User: The target is an acyl carrier protein from unclassified Sorangiineae.

Target sequence: MITRDDILRLFIAAEIHVTGSELDDHAPLAQQGLDSLDMANLLFQLEQSYQFSISPTEASRLRTLQDMIDCASARTAGRAANAR

Starting nanobody, numbered sequentially along the chain: EVQLQASGGGLVQAGGSLRLSCAASGSFSGSNRMAWYRQSPGKERELVAKSGSRGIIYADSVKGRFTISNDAAKNTVDLQMNSLKPEDTAVYYCNAIYLRLSGGRDVPGSVWGQGTQVTVSS

Modelled complex:
């Protein structure tokens, strides 16, 4: 299970200077201080950290901190299930 | 492929001024963030100034003395350095982080220029 803090650590790797205590997990990140370059960096860090690829369709749906948490959790849970 | 060329370094006496310029050889297709870093012998590279869509960030050690500015038409970022001190002596590097299209979505790209030496004599 990927936690909120796990995703917030990716903000550091992506050089996003937004404090997690000031974020609404369910509001669009673009309305909370992230620009398009920040979002691209965050998605890149998500892919690198958890070893999966995000499709253009999936990228268009990843707008909130909760979206990022849910995506990472689902993709890593699927990998664990396949390991049997 | 975007390449960066830094220029404007040199030798100056303490209290003097220099202006560094960084020119991109290609065009950025979308948002970008350009920055100046510096590295003194035996020290890690440190951020000096960053310019981008979220505004300007300066290292505390240079606030009030250095000014970053960009010219989107020329694809350049300049660093005006005033009231220079011997501790400002370093190799100065420019950096750009930018959007590029890969696999049908935006992904980040990053590029560094060659360094330009700044030496401030006492």
């Amino acid at each position: 299970m990927i936690t909120r803090d796990d995703i917030l650590r990716l903000f550091i790797a992506a050089e996003i200077h937004v404090t997690g205590s000031e974020l609404d997990d369910h509001a669009p990140l673009a309305q909370q201080g992230l620009d398009s370059l920040d979002m691209a960096n965050l998605l890149f860090q998500l892919e690198q950290s958890y070893q999966f690829s995000i499709s253009p369709t999936e990228a268009s749906r990843l707008r909130t901190l909760q979206d990022m948490i849910d995506c990472a959790s689902a993709r890593t849970a699927g990998r664990a299930a396949n390991a049997r | 492929e975007v390449q960066l060329q830094a220029s404007g370094g040199g030798l100056v006496q303490a209290g003097g001024s220099l202006r560094l310029s960084c020119a991109a050889s290609g065009s950025f297709s979308g948002s970008n963030r350009m920055a100046w870093y510096r590295q003194s012998p035996g020290k890690e590279r440190e951020l000096v100034a960053k310019s981008g869509s979220r505004g300007i960030i300066y290292a505390d050690s240079v606030k009030g003395r250095f000014t970053i500015s960009n010219d989107a038409a020329k694809n350049t970022v300049d660093l005006q350095m005033n009231s220079l001190k011997p501790e400002d002596t370093a190799v100065y590097y420019c950096n750009a982080i930018y959007l590029r299209l890969s696999g049908g979505r935006d992904v980040p790209g990053s590029v560094w220029g060659q360094g330009t030496q700044v030496t401030v004599s006492s």

Reply: Every structure and binding outcome here is predicted by computation, and none is measured.

User: What do Asp106Tyr and Val107Leu do in the binder's CDR3?

Reply: Predicted binding is about the same, so the starting nanobody remains the working design. Both positions only graze the target's Ala40 before and after, and Leu107 also brushes its Glu47. The larger side chains find little to grip.

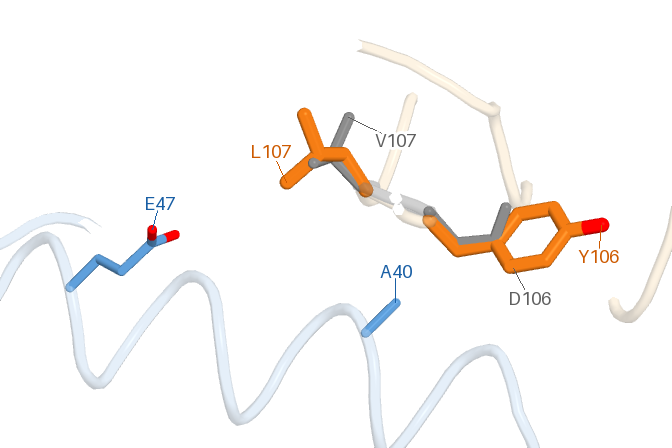
Asp106Tyr and Val107Leu near target Ala40 and Glu47, with old side chains gray, new ones orange and target residues blue. Only one of the repeated predictions is pictured each time, with dashes for its possible hydrogen bonds; the text follows the consensus of the predictions, so the two can differ.

User: And Lys50Glu with Arg54His, in CDR2?

Reply: No real change in binding is expected, and neither is kept. Position 50 loses its salt bridge to the target's Glu15, while His54 hydrogen-bonds to target Asp38, where arginine only skimmed the surface. The loss and gain may cancel.

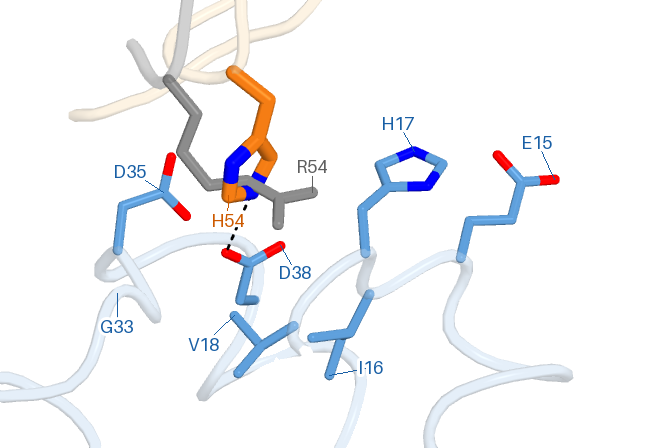
Arg54His with target Glu15, His17 and Asp38.

User: How about Ile97Tyr and Tyr98Arg in CDR3?

Reply: This mutant is expected to be a far weaker binder and is dropped. Ile97 rests against the target's Leu37, which Tyr98 just reaches. The mutant cannot be placed reliably on the target, so its contacts are unknown.

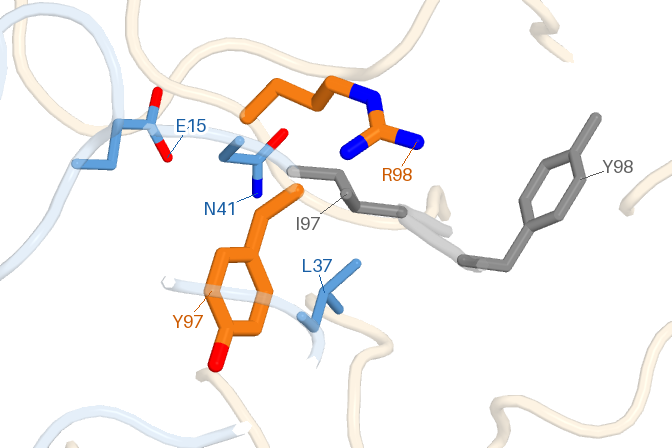
Ile97Tyr and Tyr98Arg, overlaid on the earlier pose, near target Leu37 and Asn41.

User: What about Ser53Asn and Arg54Tyr in CDR2?

Reply: A stronger binder is expected, and it becomes the working design. Position 53 trades a hydrogen bond with target Asp35 for packing there and a bond to Asp38. Tyr54 lies against the target's Ile16, His17 and Asp38, hydrogen-bonding to Asp38 and the His17 backbone. The closer fit may help, though neither mutation can be credited alone.

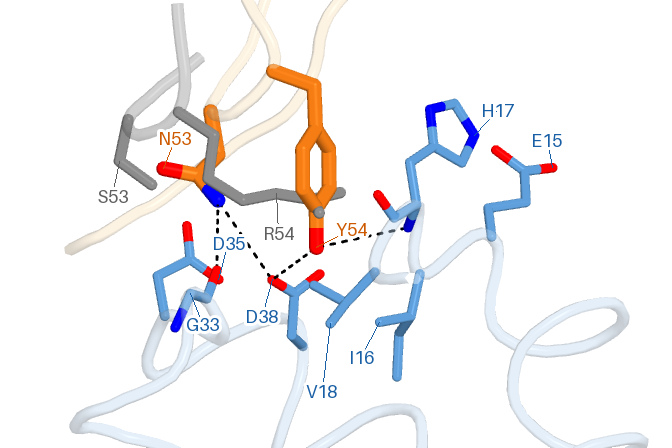
Ser53Asn and Arg54Tyr with target Ile16, His17, Asp35 and Asp38.

User: What happens with Asn32Ile in CDR1 plus Tyr54Gly?

Reply: Predicted binding falls sharply, so both are discarded. Neither new residue holds a steady contact, although binder Ile57 now meets target His17. Glycine removes the ring and may loosen the loop, but Ile32, which loses asparagine's light touch on target Leu37, could also be responsible.

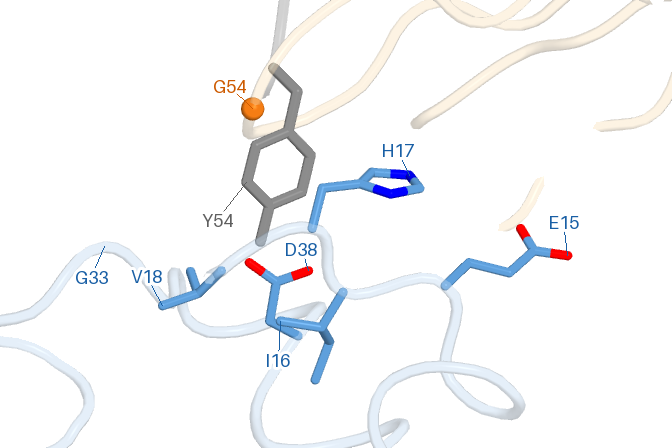
Tyr54Gly beside target Ile16, His17 and Asp38.

User: And Asn32Arg with Asp106Asn?

Reply: The mutant should bind about as well, and the working design stands. Position 32 still grazes the target's Leu37, and 106 its Ala40. Both seem peripheral enough to tolerate a change of charge.

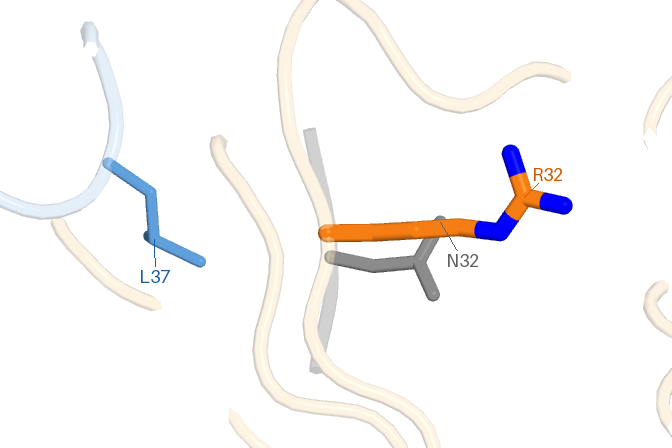
Asn32Arg near target Leu37.

User: What does Tyr98Ala do alone?

Reply: It is expected to give a much weaker binder and is rejected. Only a faint contact with target Leu37 disappears, too little to explain the drop. The ring may instead support the shape of CDR3.

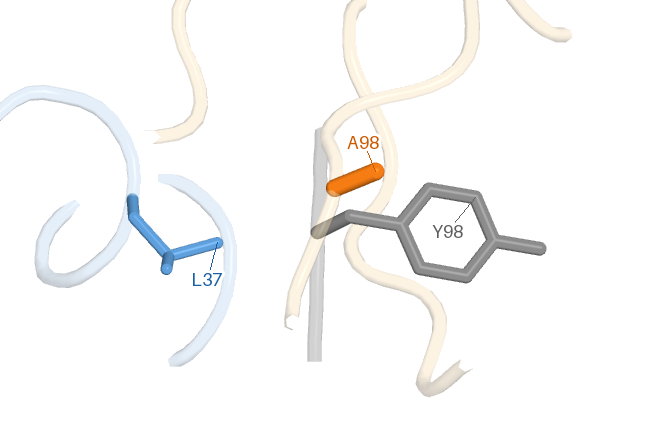
Tyr98Ala near target Leu37.

User: And Arg105Thr, further along CDR3?

Reply: A far weaker binder is expected, so arginine stays. Arg105 forms a salt bridge with the target's Glu47, hydrogen-bonds to its Ile54 backbone and packs against its Pro56. Threonine lacks both the reach and the charge, and the mutant has no dependable modelled pose.

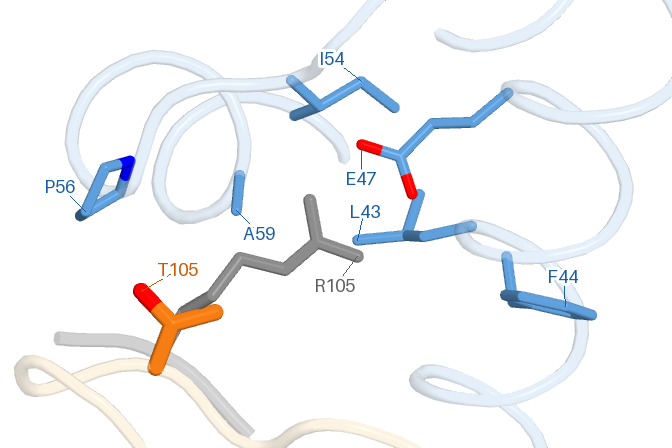
Arg105Thr, overlaid on the earlier pose, near target Glu47, Ile54 and Pro56.

User: How do Ser29Tyr and Ser31Asp fare in CDR1?

Reply: The pair is expected to make a stronger binder and joins the working design. Position 29 has no steady target contact either way. Like serine, Asp31 hydrogen-bonds to target Ser36, and it adds a bond to that residue's backbone and packing against Asp35. These may outweigh the repulsion between the aspartates, though Tyr29 could contribute indirectly.

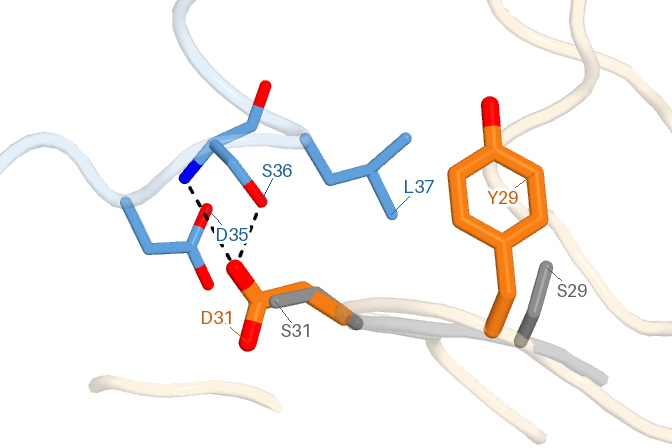
Ser29Tyr and Ser31Asp with target Asp35, Ser36 and Leu37.

User: What about Ile97Gln?

Reply: This mutant is expected to be a stronger binder, and Gln97 is carried forward. Packing on the target's Leu37 gives way to glancing contacts with Leu37 and Glu15, which hardly explains a gain. The backbone of binder Asp31 now hydrogen-bonds to target Ser36, so the benefit may be indirect.

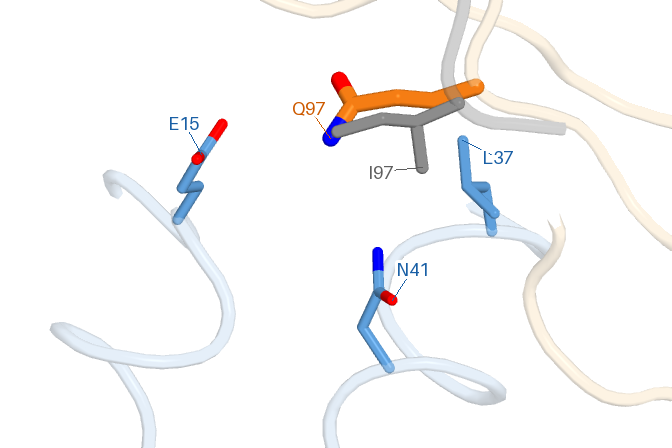
Ile97Gln with target Glu15, Leu37 and Asn41.

User: And Gly103Asp in CDR3?

Reply: Expected binding is essentially unchanged, so it is not adopted. Either residue merely brushes the target's Pro56. Binder Arg105 gains packing on target Ala59, with no evident benefit.

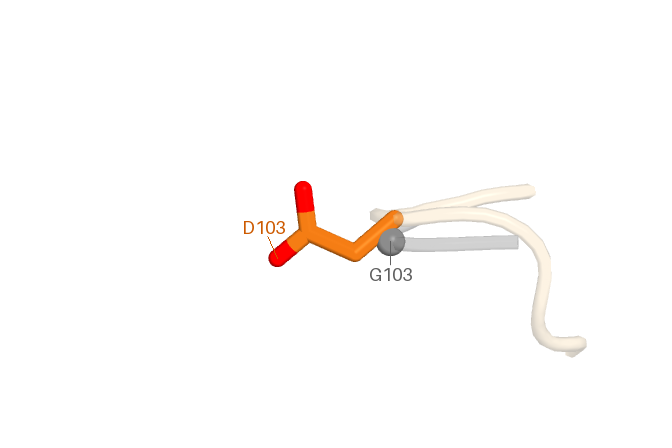
Gly103Asp, with no target residue close enough to be drawn.

User: What do Asp31Ser and Asn53Glu do together?

Reply: The result is expected to be a weaker binder, and both are set aside. Ser31 keeps the hydrogen bonds to target Ser36, adds one to Asp35 and packs on Leu37. Glu53 loses the bond that Asn53 by now makes to the target's Gly33 backbone, and brings a negative charge beside Asp35. That makes Glu53 a plausible cause, but it is not isolated.

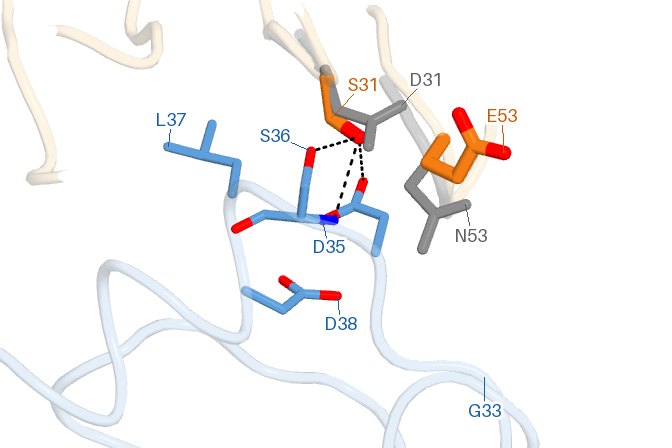
Asp31Ser and Asn53Glu with target Gly33, Asp35, Ser36 and Leu37.

User: How about Asp31Tyr with Gly104Asp?

Reply: Binding is predicted to be much weaker, so the working design holds. Tyr31 still packs against target Asp35 but loses every hydrogen bond to Ser36, a likely cost. Binder Asn53 switches its bond from the target's Gly33 backbone to Asp35. In CDR3, Asp104 presses more closely on target Pro56 and Arg105 meets Ala59, yet replacing glycine could also strain the loop.

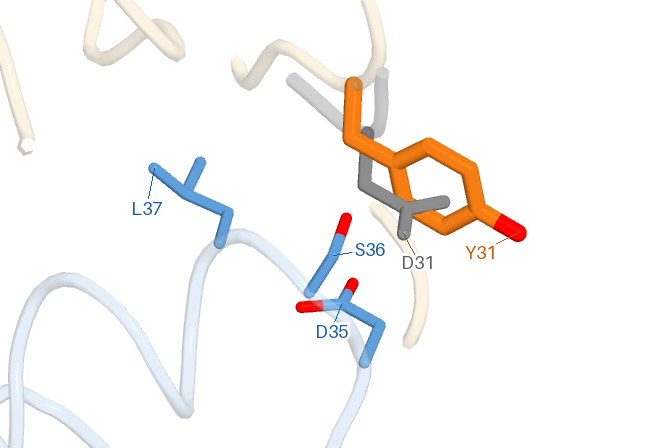
Asp31Tyr with target Asp35, Ser36 and Leu37.

User: What does Tyr54Pro do?

Reply: It is expected to bind about equally well, and tyrosine is retained. Proline keeps only the packing on target His17, giving up Ile16, Asp38 and the hydrogen bonds. Those contacts therefore look dispensable, or perhaps a stiffer loop makes up for them.

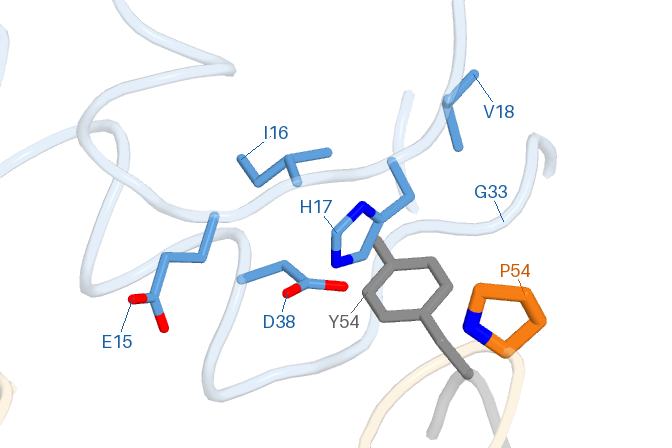
Tyr54Pro with target Ile16, His17 and Asp38.

User: And Asn32Gln with Arg105Ser?

Reply: This is expected to be a far weaker binder and is not kept. Gln32 grazes target Leu37 just as asparagine does. Ser105 only skims the target's Ile54 and Pro56, losing the Glu47 salt bridge, the Ile54 backbone bond and arginine's current packing on Leu43. Given the threonine result, position 105 is the probable cause.

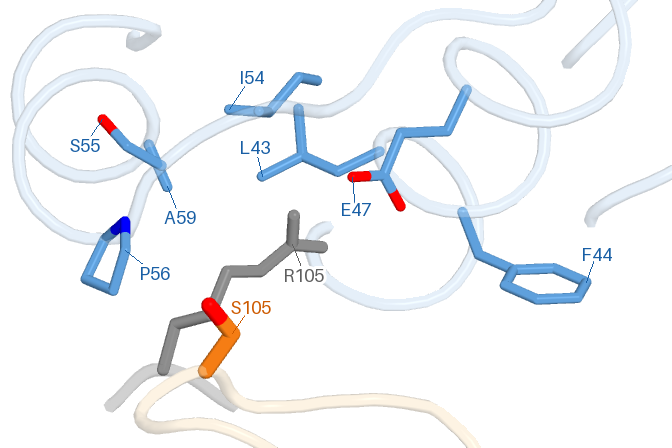
Arg105Ser with target Leu43, Glu47, Ile54 and Pro56.

User: What about Tyr54Ala with Arg105Ile?

Reply: A weaker binder is expected, and neither mutation is adopted. Ala54 keeps only the packing on target His17, as proline does. Ile105 rests on target Pro56 but cannot bond to Glu47 or the Ile54 backbone. Hydrophobic contact seems a poor substitute for arginine, though Ala54 may share the cost.

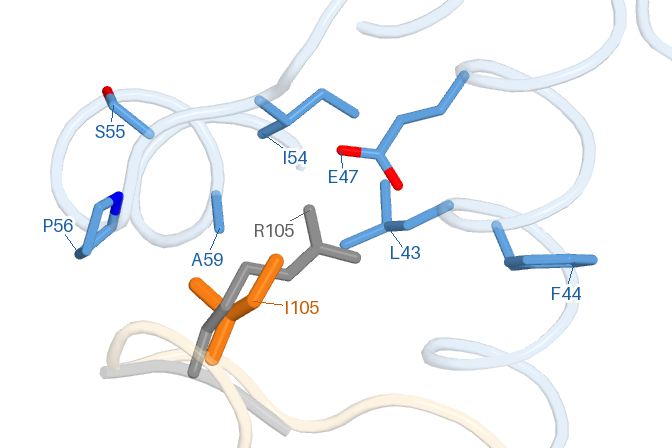
Arg105Ile with target Leu43, Glu47, Ile54 and Pro56.

User: Which design comes out best overall?

Reply: The working design with Ser29Tyr, Ser31Asp, Ser53Asn, Arg54Tyr and Ile97Gln. It is expected to be a far stronger binder than the starting nanobody, and its interface is modelled with confidence.

Final sequence: EVQLQASGGGLVQAGGSLRLSCAASGSFYGDNRMAWYRQSPGKERELVAKSGNYGIIYADSVKGRFTISNDAAKNTVDLQMNSLKPEDTAVYYCNAQYLRLSGGRDVPGSVWGQGTQVTVSS

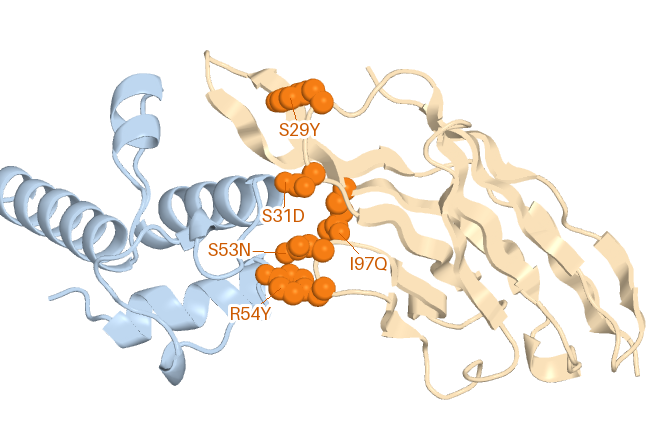
The final complex, with the target pale blue, the binder pale orange and side chains that differ from the start as orange spheres.

User: What does this target want from a binder?

Reply: The predictions favor a long, positive arginine at binder position 105, reaching target Glu47 and the Ile54 backbone. They also favor a small hydrogen-bonding residue at 31 for target Ser36, with aspartate in the best design, and a neutral, polar asparagine at 53 beside target Asp35. At 54, tyrosine or proline can pack on target His17. Glutamine is preferred to isoleucine at 97, and Tyr98 matters despite its scant contact.

Binder Arg33 forms salt bridges with target Asp35 and Asp38, while Leu99 and Pro108 cover the helical surface from target Ser36 to Phe44, though none of the three is varied. Binder Lys50 pairs with target Glu15 but may be replaceable.

The predictions argue most clearly against replacing Arg105 with a shorter, uncharged residue or trimming Tyr98 to alanine. On evidence from paired mutations only, they also disfavor a bulky ring at 31, glutamate at 53 and glycine at 54.